# Design review of a minibinder against a bacterial nucleoid-associated protein

The surface covered on this bacterial nucleoid-associated protein was largely helical and hydrophobic, with polar and charged side chains along its edges. The 91-residue minibinder lay against it with helices 1 and 3. All structures and binding outcomes here are computed predictions, with no measurements behind them.

Target sequence: MFDQLKKMAELKKIQDSFKKELITIEKNGVRVVMNGNFEVQEINLNESLSKEVQEKILIQCLNEAKDNIQKTLAKNLMSSGFSF

Starting binder: DDDDIDEMIKTAITLAKTLAKVVFYLVRKSGGDKRGAYIRLLKQLIRIIKRAEKIGKGDKSPDTKEEMADLVVELLRIVRELIRAARDDDD

Structure prediction before any mutation:
Amino acid sequence: MFDQLKKMAELKKIQDSFKKELITIEKNGVRVVMNGNFEVQEINLNESLSKEVQEKILIQCLNEAKDNIQKTLAKNLMSSGFSF
Amino acid sequence: DDDDIDEMIKTAITLAKTLAKVVFYLVRKSGGDKRGAYIRLLKQLIRIIKRAEKIGKGDKSPDTKEEMADLVVELLRIVRELIRAARDDDD
């Protein structure tokens, strides 16, 4: 029982450290914020752009945010800088 | 008590999916024996996700708690193996 609680706390600590990572991508006034669990936190659109252009830029921002989060988490693992 | 099991399941699935995405990136950036090691870890993470989802669909019994405890231990072991593998890439 105590060992189970300790293991769950350790797992939760790892998850929380990933959530602390934030990446912001902004292109032509379109902005996306994504956290280390690949959850989109914020989207801001530029309404002066046409719908088609906004959609294209948003796709670019989302994919770039995903790639940057992957890199950041991999670098954190390599540095052994995680506080587990 | 049933809420605790659901939280464990959510946490394990979320972390395992996040780690799988990170390991997939490492597979793409590595070669040779290192790529093989990351592929093995990716397969283990996929199995963890499937096990956690299956447990989440079943009845929440004392046996379910034990199964989740075992799964959490296994996931933590995979994390430690991943850290070790990533450090070996760094020379």
């Amino acid at each position: 029982m105590f060992d189970q609680l300790k293991k769950m706390a350790e797992l939760k600590k790892i998850q929380d450290s990933f959530k602390k990572e934030l990446i912001t991508i902004e292109k032509n006034g379109v902005r996306v914020v994504m956290n280390g669990n690949f959850e989109v936190q914020e989207i801001n659109l530029n309404e002066s752009l046409s719908k088609e252009v906004q959609e294209k830029i948003l796709i670019q921002c989302l994919n770039e945010a995903k790639d940057n989060i992957q890199k950041t988490l991999a670098k954190n693992l390599m540095s052994s800088g995680f506080s587990f | 008590d049933d809420d605790d099991i659901d939280e464990m399941i959510k946490t394990a699935i979320t972390l395992a999916k996040t780690l799988a995405k990170v390991v997939f990136y490492l597979v793409r950036k590595s070669g040779g024996d290192k790529r093989g090691a990351y592929i093995r870890l990716l397969k283990q993470l996929i199995r963890i996700i499937k096990r956690a989802e299956k447990i989440g669909k079943g009845d929440k019994s004392p046996d379910t708690k034990e199964e989740m405890a075992d799964l959490v231990v296994e996931l933590l072991r995979i994390v430690r193996e991943l850290i070790r593998a990533a450090r070996d890439d760094d020379d």

Trial 1. T18S changed a helix 1 threonine that rested on the target's F18 and F38. The prediction was affinity-neutral, and the starting design was kept. Serine reached the same rings, suggesting that threonine's methyl group added little.

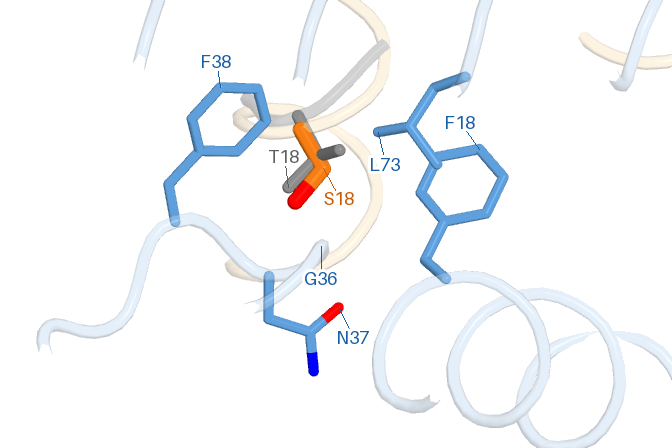
T18S near target F18 and F38, with the old side chain gray, the new one orange and target residues blue. Throughout, dashed lines are the polar contacts of just the one model drawn; only those that persist from model to model count as bonds in the text.

Trial 2. A69F replaced a helix 3 alanine that touched the target's Q4. The result was a better predicted binder, and the change was carried forward. Phenylalanine also reached target K7, probably covering the nonpolar part of the lysine that alanine was too short to meet. Farther along the helix, binder R87 gained contact with target M78.

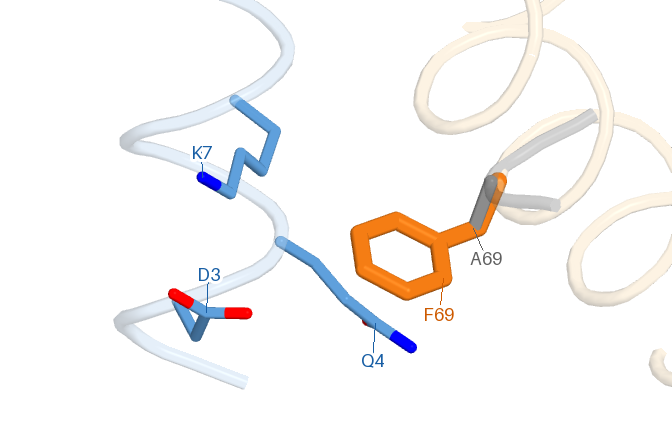
A69F beside target D3, Q4 and K7.

Trial 3. I83F replaced a helix 3 isoleucine packed against the target's F84. Predicted binding came out weaker than for the best design so far. The new ring met target L77 instead, and binder R87 lost target M78. The branched aliphatic side chain apparently fitted this space better.

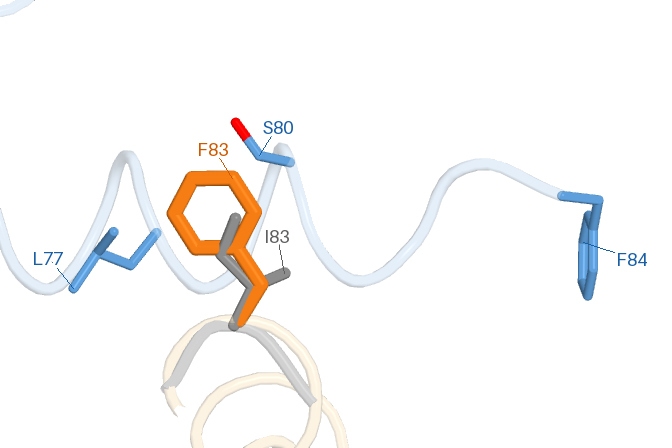
I83F with target L77, S80 and F84.

Trial 4. T11H and D89F were made together. Binder T11 had touched target L11 and Q15, with a backbone hydrogen bond to the latter, while binder D89 only grazed target M78. The pair was predicted to reduce affinity sharply. No reliable binding arrangement emerged, so there were no contacts to interpret, and neither change could be blamed alone.

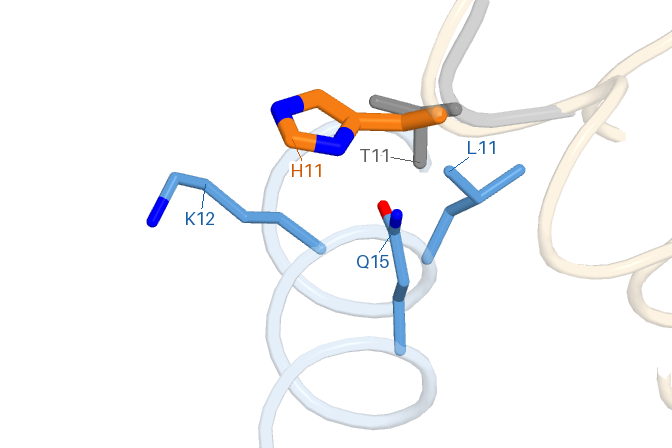
T11H at the site by target L11, K12 and Q15.

Trial 5. L76F changed a helix 3 leucine lying on the target's K7, E10 and L11. This gave a better binder in the model and was retained alongside A69F. Phenylalanine kept those neighbors and added target F84, while several helix 1 contacts rearranged. Its broad ring plausibly bridged the target's first helix and terminal phenylalanine better than leucine could.

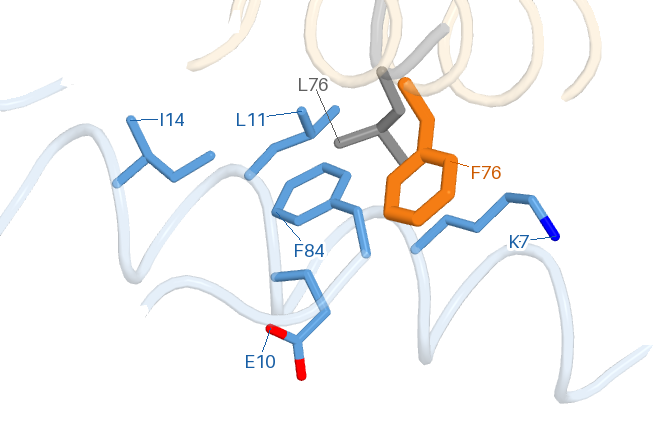
L76F among target K7, E10, L11, I14 and F84.

Trial 6. T18V and F24E both altered helix 1, where T18 lay on target F18 and F38, and F24 had no consistent partner. Computed binding came out stronger than for the best design so far, and both were kept. Valine added target N37, glutamate brushed target Q70, and binder R28 gained a hydrogen bond to that glutamine. Exchanging a hydroxyl for a methyl may have suited the aromatic patch, and glutamate may have oriented R28, but neither change was tested alone.

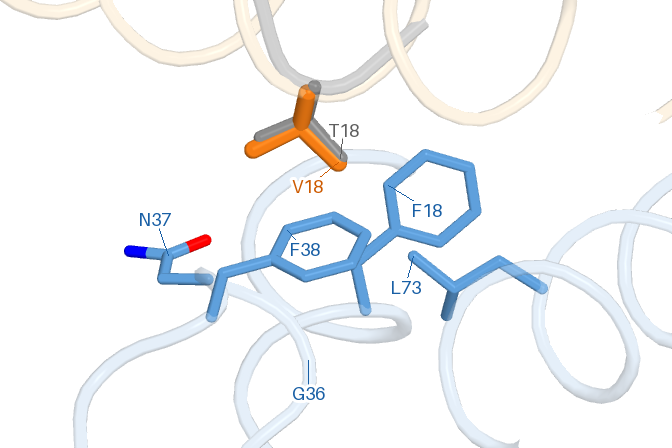
T18V with target F18, N37 and F38.

Trial 7. T11L replaced the threonine that now touched target M8, K12 and Q15 and made a backbone hydrogen bond to Q15. The prediction was affinity-neutral, and threonine stayed. Leucine exchanged target M8 for target L11 and lost the hydrogen bond, so gains and losses may have balanced.

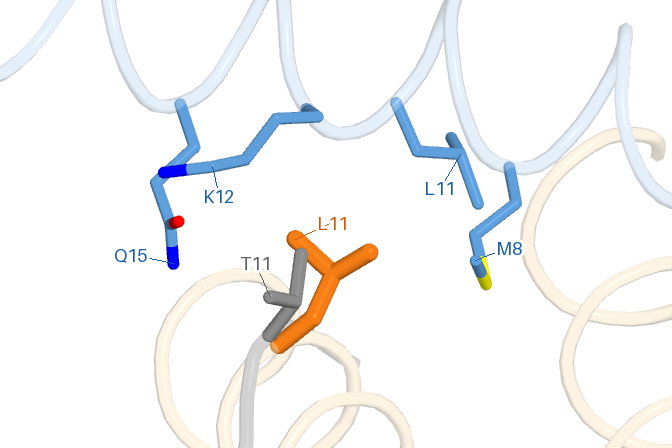
T11L near target M8, L11, K12 and Q15.

Trial 8. L82I changed a helix 3 leucine resting on the target's L77. Predicted binding hardly moved, and the change was not adopted. Isoleucine only skimmed that residue, suggesting that close packing here contributed little.

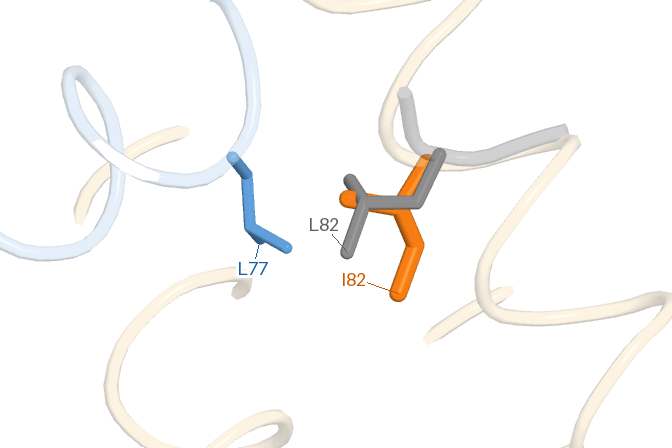
L82I opposite target L77.

Trial 9. V79Y replaced a helix 3 valine seated against target L11 and F84. Modelled binding came out far weaker than for the best design so far. Tyrosine traded target L11 for I14 and hydrogen-bonded to the backbone of target F82, while binder I83 lost target L77 and F84. The ring was probably too large, disrupting neighboring packing at a cost the new bond could not repay.

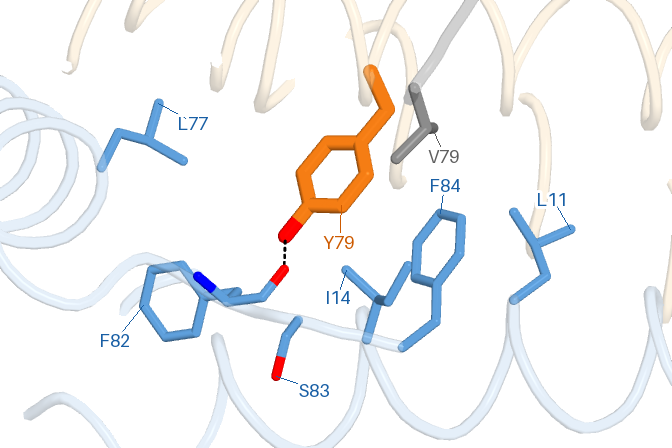
V79Y among target L11, I14, F82 and F84.

Trial 10. F76M replaced the ring covering target K7, E10, L11 and F84. It was predicted to reduce affinity greatly. Methionine kept all those neighbors, although binder V79 lost target L11. The contacts alone hardly explained so large a drop, but a flexible chain may have filled the site less well than a rigid, flat ring.

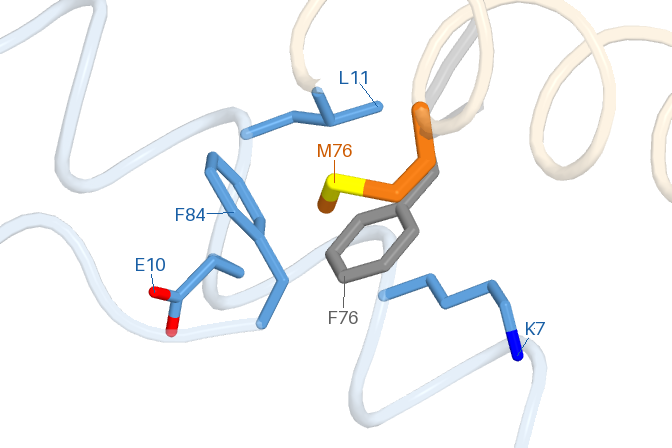
F76M with target K7, E10, L11 and F84.

Trial 11. K21Q was combined with V79Y. Binder K21 had leaned on target F38 and made a backbone hydrogen bond to target Q70, while V79 met target L11 and F84. The pair made a much worse predicted binder. Glutamine kept lysine's contacts and added a side-chain hydrogen bond to Q70. Tyrosine again left target L11, this time bonding to the backbone of target F84. Given trial 9, V79Y was the likely cause.

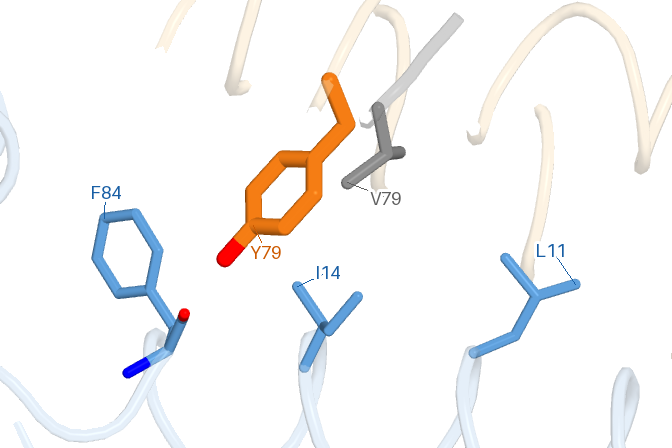
V79Y near target L11, I14 and F84.

Trial 12. L19H accompanied F76M. Binder L19, in helix 1, had packed against target F18, and F76 against target K7, E10, L11 and F84. Predicted binding fell far below that of the best design so far. Histidine still touched F18, but methionine retained only L11. Since F76M had caused a large predicted loss by itself, the effect of L19H remained unknown.

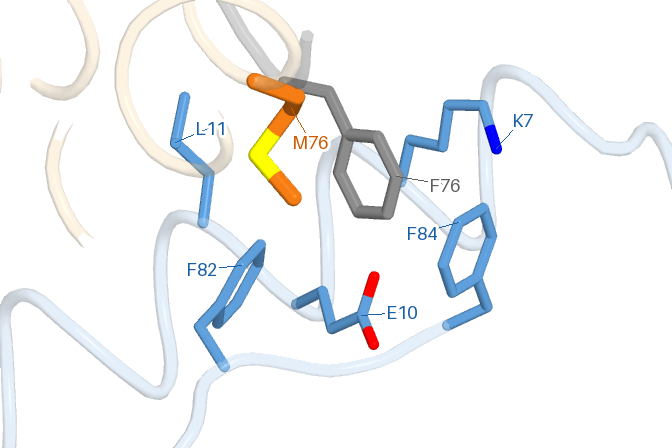
F76M beside target K7, E10, L11, F82 and F84.

Trial 13. M8A and K21Q were paired in helix 1. The binder's M8 had touched the target's own M8, and K21 had met target F38 and Q70. The pair was predicted to be affinity-neutral and was not kept. Alanine nearly lost contact, while glutamine again added a hydrogen bond to Q70. Either both effects were small or they cancelled.

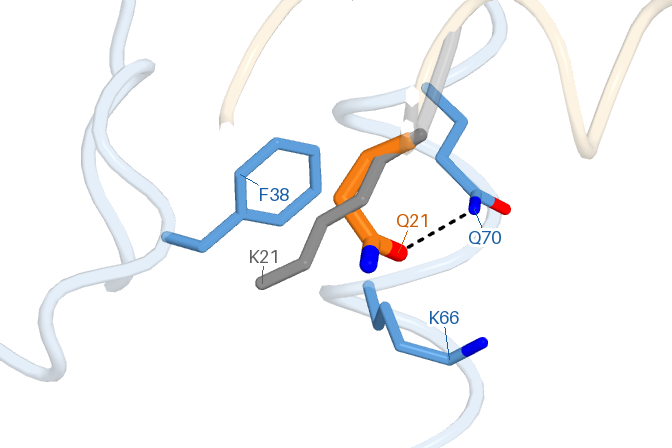
K21Q with target F38, K66 and Q70.

Trial 14. V73S changed a helix 3 valine that only brushed target Q4 and K7. No real change in binding was predicted, and valine stayed. Serine was equally peripheral, which probably explained the tolerance. Binder F76 and V79 both lost target F84, so that contact did not appear decisive by itself.

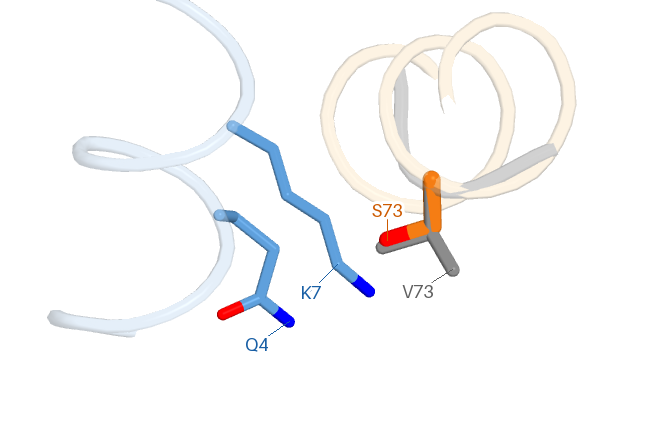
V73S near target Q4 and K7.

Trial 15. K21E reversed the charge of the residue touching target F38 and Q70. Computed binding came out about equal to that of the best design so far, which was kept. Glutamate preserved the packing and backbone hydrogen bond and formed a salt bridge with target K66. An ion pair at the interface edge may have gained little over contact with water.

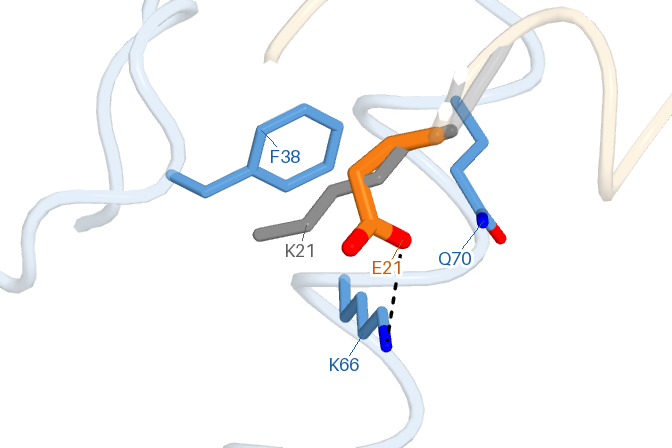
K21E beside target F38, K66 and Q70.

Trial 16. F76Y added a hydroxyl to the ring lying on target K7, E10, L11 and F84. The prediction was affinity-neutral, and phenylalanine stayed. Tyrosine kept the same neighbors. Taken with the poorer predictions for leucine and methionine, this suggested that the aromatic ring was what mattered.

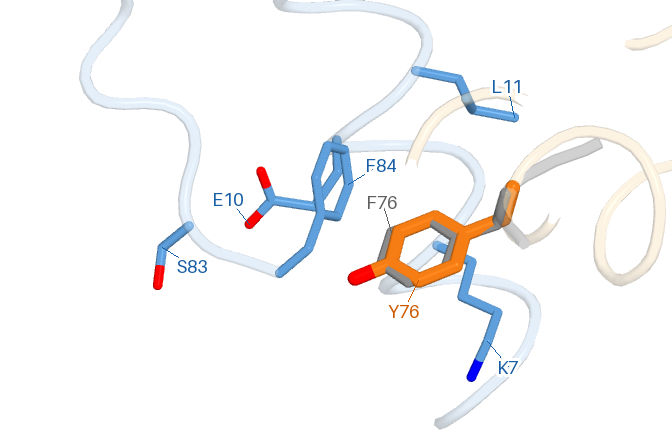
F76Y among target K7, E10, L11, S83 and F84.

Trial 17. L75R replaced a helix 3 leucine packed against the target's L11. It gave a worse predicted binder. Arginine found no lasting partner and the binder shifted, with its L15 losing target Q15 and its V72 losing target K7. A long, charged side chain was probably a poor match for this hydrophobic spot.

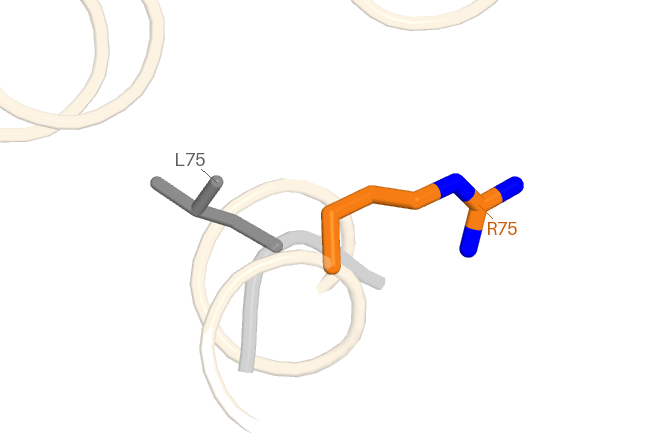
L75R, with the old binder laid onto the new pose and no target residue close enough to draw.

The best design overall came from trial 6 and carried T18V, F24E, A69F and L76F. It was predicted to bind far better than the start, with a confidently modelled interface.

Final binder: DDDDIDEMIKTAITLAKVLAKVVEYLVRKSGGDKRGAYIRLLKQLIRIIKRAEKIGKGDKSPDTKEEMFDLVVELFRIVRELIRAARDDDD

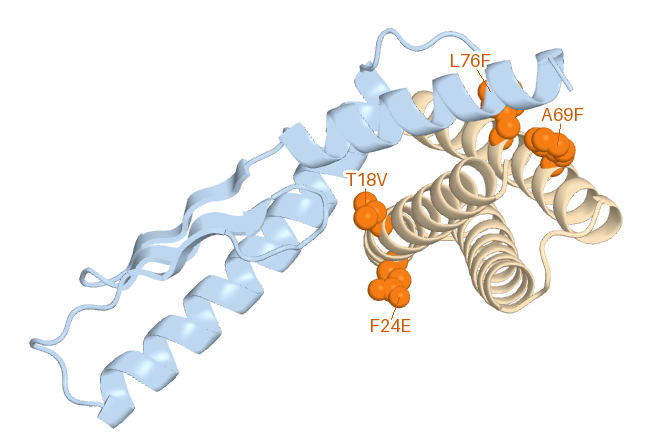
The final complex, with the target pale blue, the binder pale orange and side chains differing from the start as orange spheres.

For this target, the predictions favored hydrophobic side chains of well-matched size along helix 3. They favored phenylalanine at binder position 69, by the target's N-terminus, and phenylalanine or tyrosine at 76, over target K7, E10, L11 and F84. Around these, they favored keeping leucine at 75, a compact valine at 79 and isoleucine at 83. On helix 1, binder L15, V18 and L19 covered target F18, while V22, Y25 and L26 surrounded target A74, though most of these went untested. Valine at 18 and glutamate at 24 were supported only as a pair.

Binder positions 21, 73 and 82 tolerated the substitutions tried, and added hydrogen bonds or a salt bridge did not reliably improve predicted binding. The predictions argued against bulky rings at 79 and 83, methionine at 76, arginine at 75, and the combination of T11H with D89F.